Designing a minibinder against the endoribonuclease YbeY

A surface that mixes oily and charged side chains poses a chemical problem: covering the oily groups releases water favorably, but covering the charges is costly unless they find new partners. The site considered here, on the bacterial endoribonuclease YbeY, is such a mixture, spread across strands, helices and loops.

The target sequence is: MTATVEVIRDITDEAEQPDADTIAAWCQTALLAAGNLKPVADNAEISVRIVSEAESAELNSQYRNKANPTNVLSFPSDLPASVATLLDTLPLGDLVICQAVVSREAGEQNKSLSDHWAHMVIHGVLHLLGFDHQNDSDAEQMENLEIDILKSLNIADPYENRSIPST

The starting binder, 86 residues long, is: SEIAELIDPTEQLEQRLEENTAELERMKAAGISGKKLMGTDRAVRRYERQIDIEEDKIRKLAQGPDVPPASKEERRRLRLALRRQQ

Computed backbone of the complex, before any changes:
Amino acid sequence: MTATVEVIRDITDEAEQPDADTIAAWCQTALLAAGNLKPVADNAEISVRIVSEAESAELNSQYRNKANPTNVLSFPSDLPASVATLLDTLPLGDLVICQAVVSREAGEQNKSLSDHWAHMVIHGVLHLLGFDHQNDSDAEQMENLEIDILKSLNIADPYENRSIPST
Amino acid sequence: SEIAELIDPTEQLEQRLEENTAELERMKAAGISGKKLMGTDRAVRRYERQIDIEEDKIRKLAQGPDVPPASKEERRRLRLALRRQQ
Repeated sequence: MTATVEVIRDITDEAEQPDADTIAAWCQTALLAAGNLKPVADNAEISVRIVSEAESAELNSQYRNKANPTNVLSFPSDLPASVATLLDTLPLGDLVICQAVVSREAGEQNKSLSDHWAHMVIHGVLHLLGFDHQNDSDAEQMENLEIDILKSLNIADPYENRSIPST
Repeated sequence: SEIAELIDPTEQLEQRLEENTAELERMKAAGISGKKLMGTDRAVRRYERQIDIEEDKIRKLAQGPDVPPASKEERRRLRLALRRQQ
């Protein structure tokens, strides 16, 4: 199984963006890990669009009724079956990632920028595959899978909170 | 034939490309944005890419795998010429 990943950069400041091969490797790792739990197409295609805060806010408003930019939005593919048969790949959908939000969150959470990018891409891919956080069981399954994928990339558990014993 | 089996689907993709390109232009002219625009834009890119792939397959079947690279326009003209021979 080998994923096709297209990266579209709608902003010109690429200095803090991962290269396309890195994003593709993160997507591939997530697809392989998810394939152990549910069927994943052998020739899946994912589009990753890196956008401004304005673009993110507009999509978040239309999709989730929230006026603020967000780190990642996932849009599952809705292609008709008759069109899908004409394509060499099976589109899973789109990730829309706001560079400014990802960078800000990494700083606020004391994470490396690369680690936070990896988490956002992997999180988005799992959403495209139908994992979600809508109940405690589904949330636990998705988070455990994210932790395992990130661990394989030498990235710390993003859901770990420090507990400071209070006096 | 193997070539004929590729030409019909390629023509279907080309028709869908034309329809989606026209829709994309209408949405831009109307100031429409968001999920619908993004989906239509991606459909245009996806159809363009697949047509390019299929036309290259058709060319290599018709002329052999060792021919020099051809432009998109040259590949399209070959596909259209092969259709007329059917």

Every structure described, and every gain, loss or tie in binding, is computed rather than measured.

If Met38Leu is introduced into the binder's second helix, the predicted verdict is essentially no change in binding. Both side chains are hydrophobic, but neither this variant nor the starting design can be placed reliably on the target, so their contacts cannot be compared.

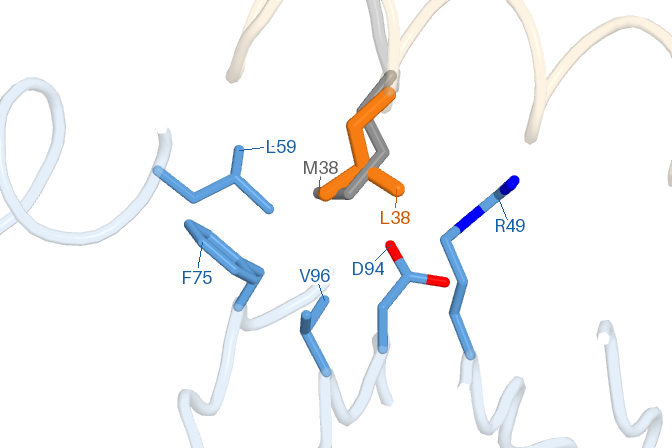
Met38Leu with target Arg49, Phe75 and Val96; the old side chain is gray, the new one orange and the target's residues blue. Here and below, any dashes link polar atoms that lie close in one sampled model; the description keeps to bonds found in a majority of the models.

Leu13Tyr in the first helix with Arg45Lys in the second: a worse predicted binder. One adds an aromatic ring and the other keeps a positive charge, but without a dependable binding geometry the loss goes unexplained.

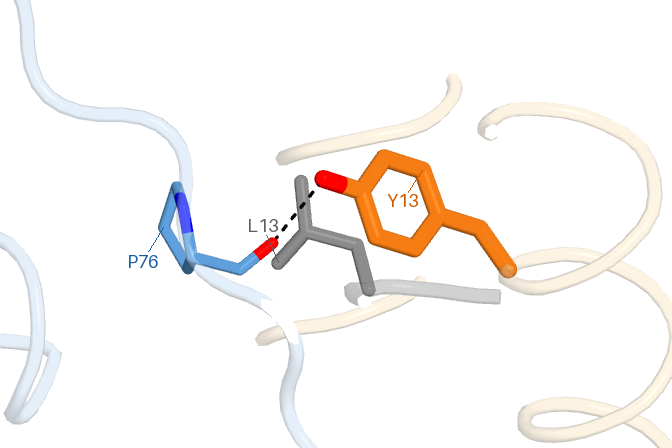
Leu13Tyr with target Pro76, the old binder laid onto the new pose.

As far as modelled binding goes, Gly34Asn in the loop before the second helix, together with Met38Ile, is detrimental. Losing glycine restricts a backbone, and isoleucine is less flexible than methionine, but the placement remains too uncertain to blame either.

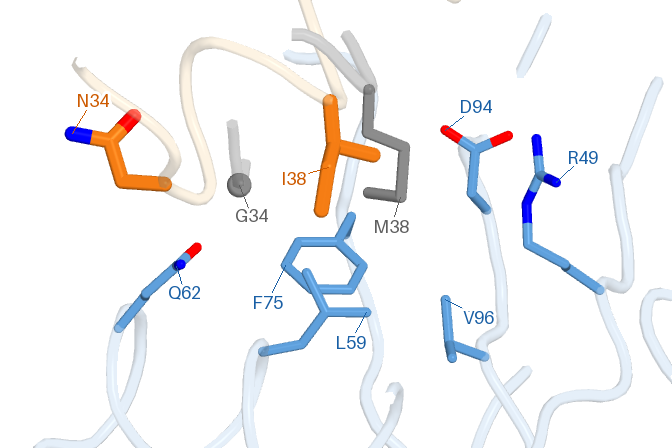
Gly34Asn and Met38Ile with target Leu59, Gln62 and Phe75.

Were the binder to take on Ser33His in the same loop, the expected result would be about the same binding. Exchanging a hydroxyl for an imidazole ring leaves the binding geometry unresolved.

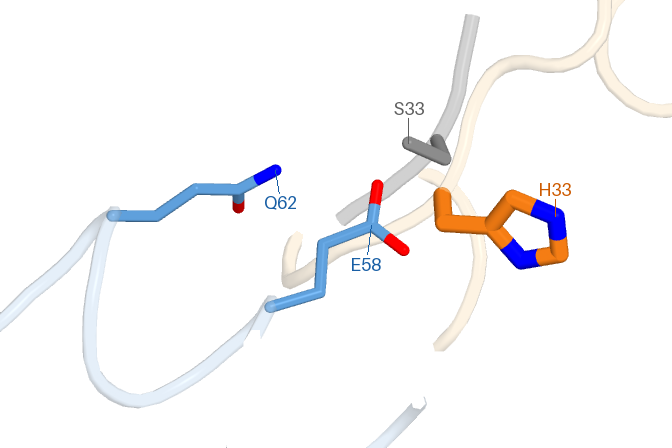
Ser33His with target Glu58 and Gln62.

If Arg42Gln in the second helix and Ala70Ser in a later loop are introduced, the predicted verdict is impairment. The pair removes a charge and adds a hydroxyl, again with no trustworthy contacts to interpret. The starting design remains the best design so far.

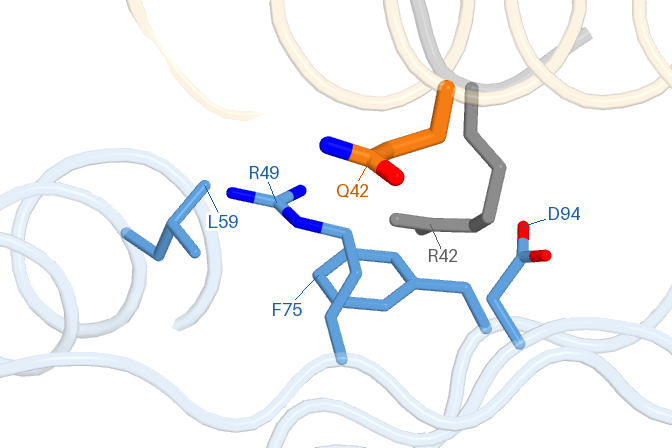
Arg42Gln with target Arg49 and Asp94, the old binder laid onto the new pose.

Pro9Lys in the first helix: a better predicted binder, and the replacement is kept. The binder now takes a defined position, with its Lys9 lying against target Leu86 and forming a salt bridge to target Asp88. Lysine suits this spot because it has a hydrocarbon stem and a charged tip. Removing proline, which lacks the backbone hydrogen needed for helical hydrogen bonding, may also steady the helix.

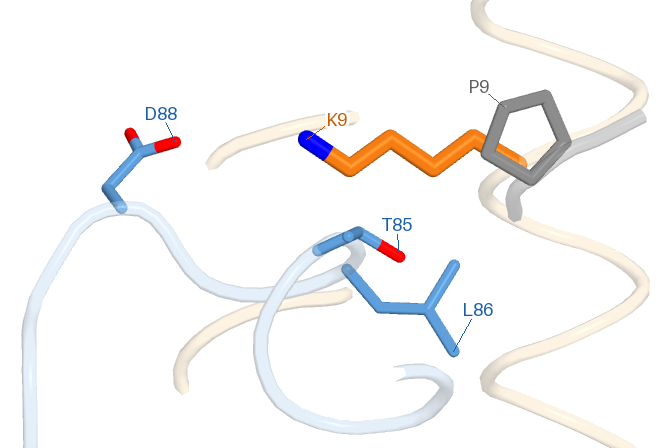
Pro9Lys with target Thr85, Leu86 and Asp88.

For predicted binding, Tyr47Met with Gln50Trp, both in the second helix, is severely detrimental. Beforehand, binder Tyr47 rests on target Val83, while binder Gln50 lies against target Leu87 and hydrogen-bonds to both the backbone and side chain of target Asp88. Afterward, the binder has no reliable placement. A bulky indole probably cannot stand in for the amide, although the lost tyrosine may share the blame.

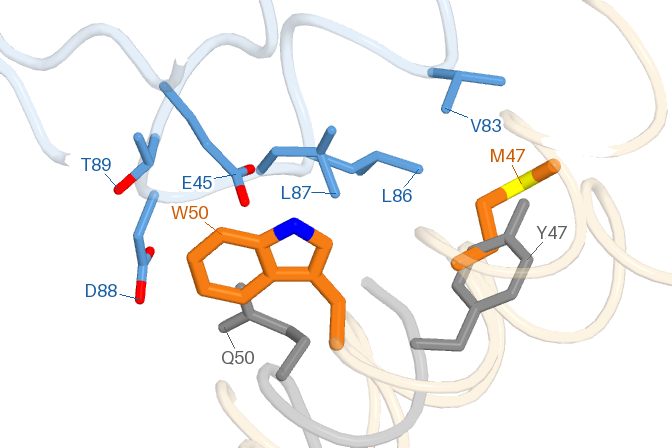
Tyr47Met and Gln50Trp with target Val83, Leu87 and Asp88.

Were the second helix to take on Arg46Tyr, the computed result would be a loss of binding. The arginine forms a salt bridge with target Glu45 and touches target Leu87 and Pro91. Tyrosine still reaches Glu45 and Pro91 but gives up the charge pair and Leu87. New hydrogen bonds from the binder's loop to target Gln62 apparently do not compensate.

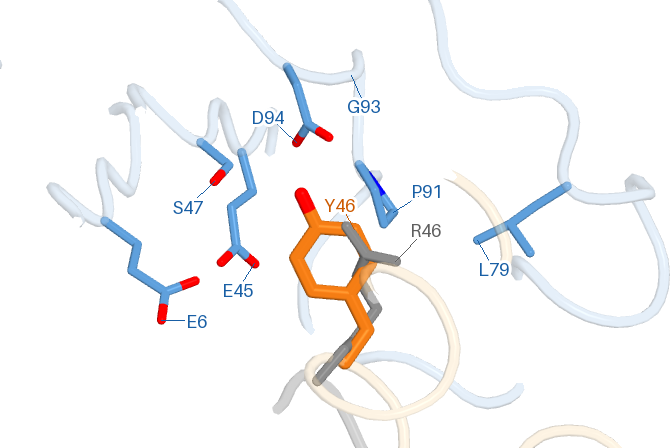
Arg46Tyr with target Glu45 and Pro91.

If Lys35Ile is introduced at the start of the second helix, the predicted verdict is a large improvement. The lysine side chain leans only on target Phe75, whereas isoleucine nestles among target Leu59, Gln62, Tyr63 and Phe75, and the backbone hydrogen bond to Gln62 survives. This largely hydrophobic patch probably prefers a compact, uncharged side chain. Binder Lys9 also gains a hydrogen bond to the backbone of target Leu86. Ile35 joins Lys9 in the best design so far.

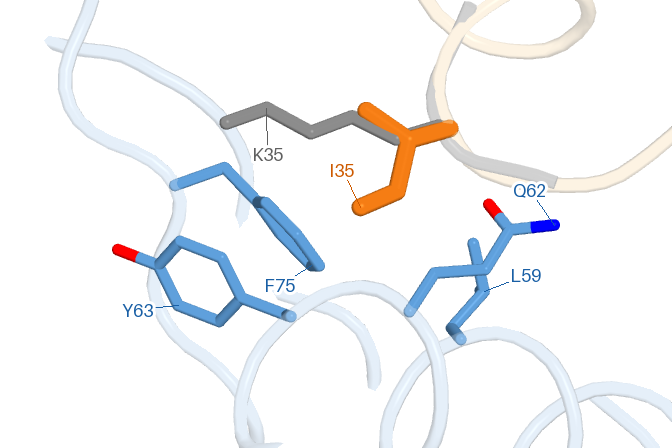
Lys35Ile with target Leu59, Gln62, Tyr63 and Phe75.

Gly34Asp with Ile35Ala: a worse binder in the model. Where glycine only grazes the target, aspartate hydrogen-bonds to target Gln62 and Tyr63, but alanine reaches only target Leu59. The binder shifts, and its Ser33 loses a hydrogen bond to target Glu58. The new polar contacts seem unable to repay the lost packing, though the two replacements are not tested separately.

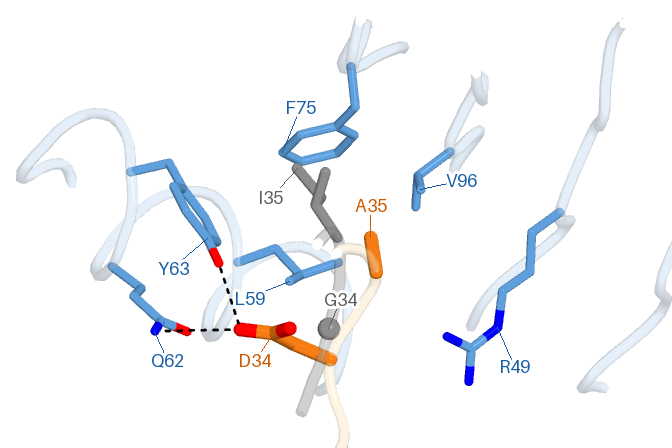
Gly34Asp and Ile35Ala with target Leu59, Gln62 and Tyr63, the old binder laid onto the new pose.

As far as computed binding goes, Met38Leu, now made alongside Lys9 and Ile35, is detrimental. Methionine lies across target Arg49, Phe75 and Val96; leucine keeps the first two but trades Val96 for the charged Asp94. The longer, unbranched chain may fit better. The same replacement is neutral in the starting design, perhaps because that design has no settled fit to disturb.

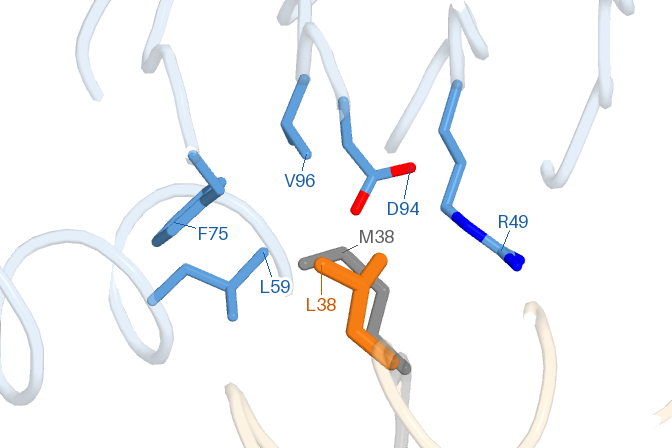
Met38Leu with target Arg49, Phe75, Asp94 and Val96.

Were the binder to take on Gln50His, the expected result would be weaker binding. Histidine touches target Leu87 and Thr89 but loses glutamine's hydrogen bonds to target Asp88, and binder Lys9 loses its bond to the target backbone. As with the tryptophan variant, a ring seems a poor substitute for a flexible amide that both donates and accepts hydrogen bonds.

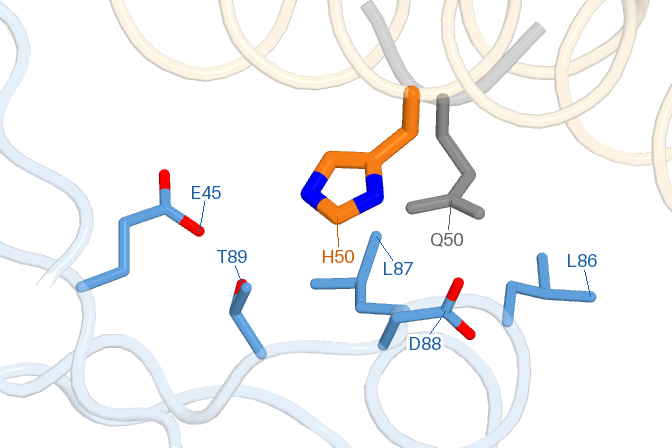
Gln50His with target Leu87, Asp88 and Thr89.

If Gly39Lys and Arg42Thr are introduced into the second helix, the predicted verdict is improvement. Binder Gly39 has no lasting contact, while Lys39 hydrogen-bonds to the backbone of target Pro76 and takes over the salt bridge to target Asp94 from binder Arg42. The new threonine hydrogen-bonds to target Arg49 and Asp94, and a small neutral residue may sit more comfortably than arginine beside that positive charge. Both replacements are carried forward, and the credit belongs to the pair.

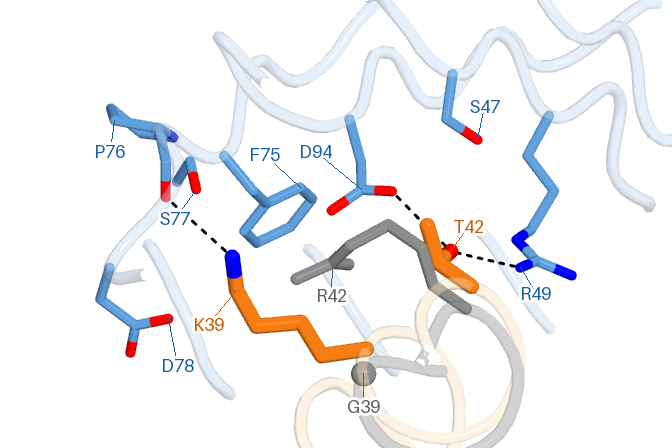
Gly39Lys and Arg42Thr with target Arg49, Pro76 and Asp94.

Ile35Val with Lys39Ile: no appreciable change in predicted binding. Valine loses target Tyr63 but holds the rest of that patch. Isoleucine at position 39 makes no lasting contact, while binder Met38 regains target Val96, which it lost with the previous pair. The tie suggests that the polar contacts of Lys39 are dispensable, although opposing effects could cancel. The best design so far keeps Ile35 and Lys39.

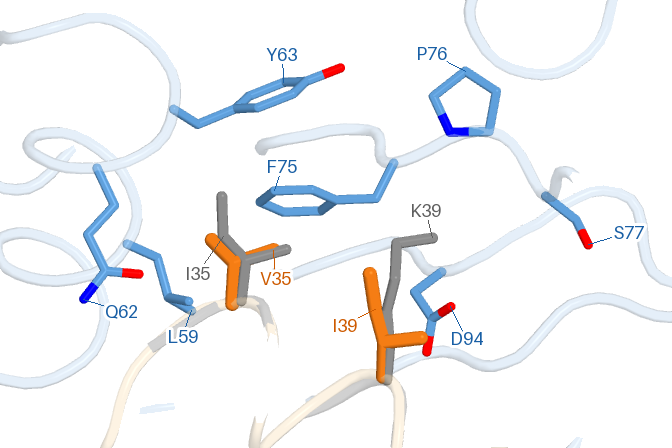
Ile35Val and Lys39Ile with target Tyr63, Phe75, Pro76 and Asp94.

For modelled binding, Tyr47Arg is detrimental. Tyrosine lies against target Val83, which arginine hardly reaches, and binder Thr42 also loses its packing against target Asp94. An aromatic ring probably covers the nonpolar valine better than a flexible, charged chain does.

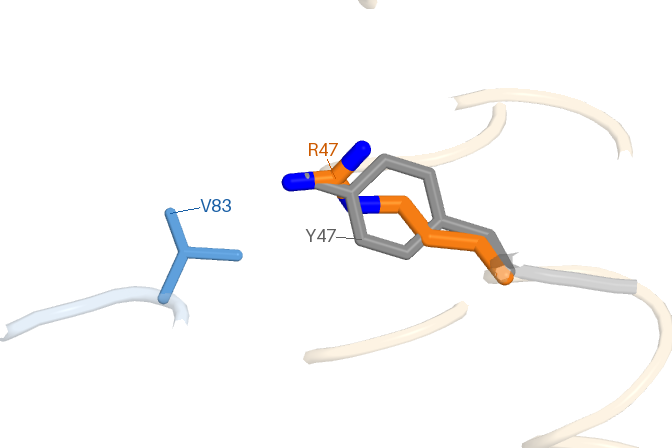
Tyr47Arg with target Val83.

Were the binder's loop to take on Ser33Asn, binding would be expected to stay about the same. Serine's hydrogen bond to target Glu58 disappears, while the backbone bond to target Gln62 persists. The side-chain bond therefore seems to contribute little, perhaps because water competes for it. Serine is retained.

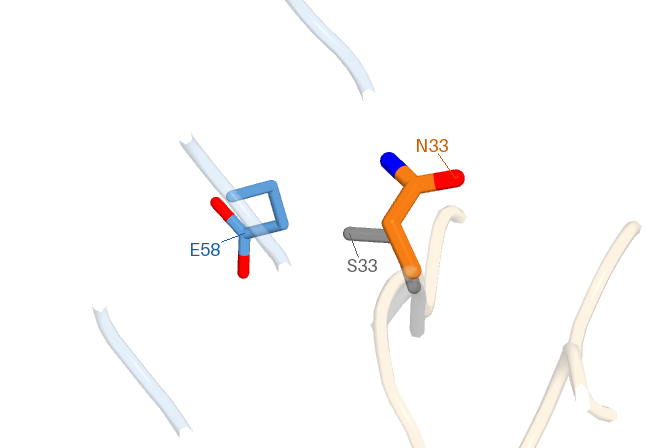
Ser33Asn with target Glu58.

If Ile35Tyr and Met38Trp are introduced, the predicted verdict is impairment. Tyrosine leaves target Gln62 and Tyr63 for target Glu55, Asp94 and Val96, while tryptophan leaves target Phe75 for target Ile8 and Ser47. Elsewhere, binder Lys9 loses its salt bridge and binder Ser33 its hydrogen bonds. Together the larger rings appear to make their contacts at the expense of the wider fit.

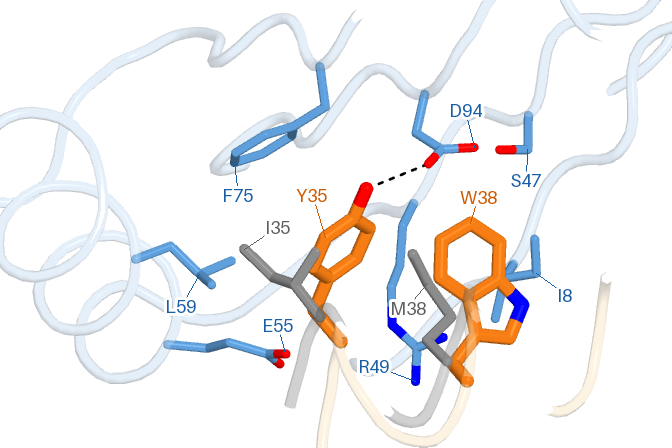
Ile35Tyr and Met38Trp with target Ile8, Glu55, Phe75 and Asp94, the old binder laid onto the new pose.

The best design overall carries Pro9Lys, Lys35Ile, Gly39Lys and Arg42Thr. It is predicted to bind far better than the starting design, through a confidently modelled interface.

Its sequence is: SEIAELIDKTEQLEQRLEENTAELERMKAAGISGIKLMKTDTAVRRYERQIDIEEDKIRKLAQGPDVPPASKEERRRLRLALRRQQ

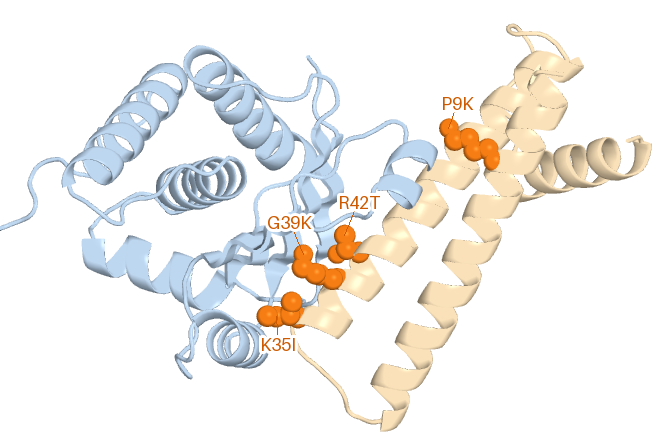
The whole final complex, with the target pale blue, the binder pale orange and the side chains that differ from the start as orange spheres.

The predictions favor a binder whose second helix carries most of the interface. At one end, binder position 35 calls for a medium, branched hydrophobic side chain, isoleucine or perhaps valine, against target Leu59 and Phe75, with a flexible methionine at 38. In the middle, lysine at 39 and threonine at 42 together suit the region around target Arg49 and Asp94, though the lysine appears replaceable. Farther along, the favored binder residues are arginine at 46 for target Glu45, tyrosine at 47 for target Val83 and glutamine at 50 for target Asp88. From the first helix, lysine at 9 meets target Leu86 and Asp88, while loop position 33 is tolerant.

The predictions disfavor proline at binder position 9, lysine at 35, leucine at 38, tyrosine at 46, arginine at 47 and rings at 50. On the evidence of paired replacements, they also caution against replacing binder Gly34, shrinking position 35 to alanine, or crowding 35 and 38 with large aromatic groups.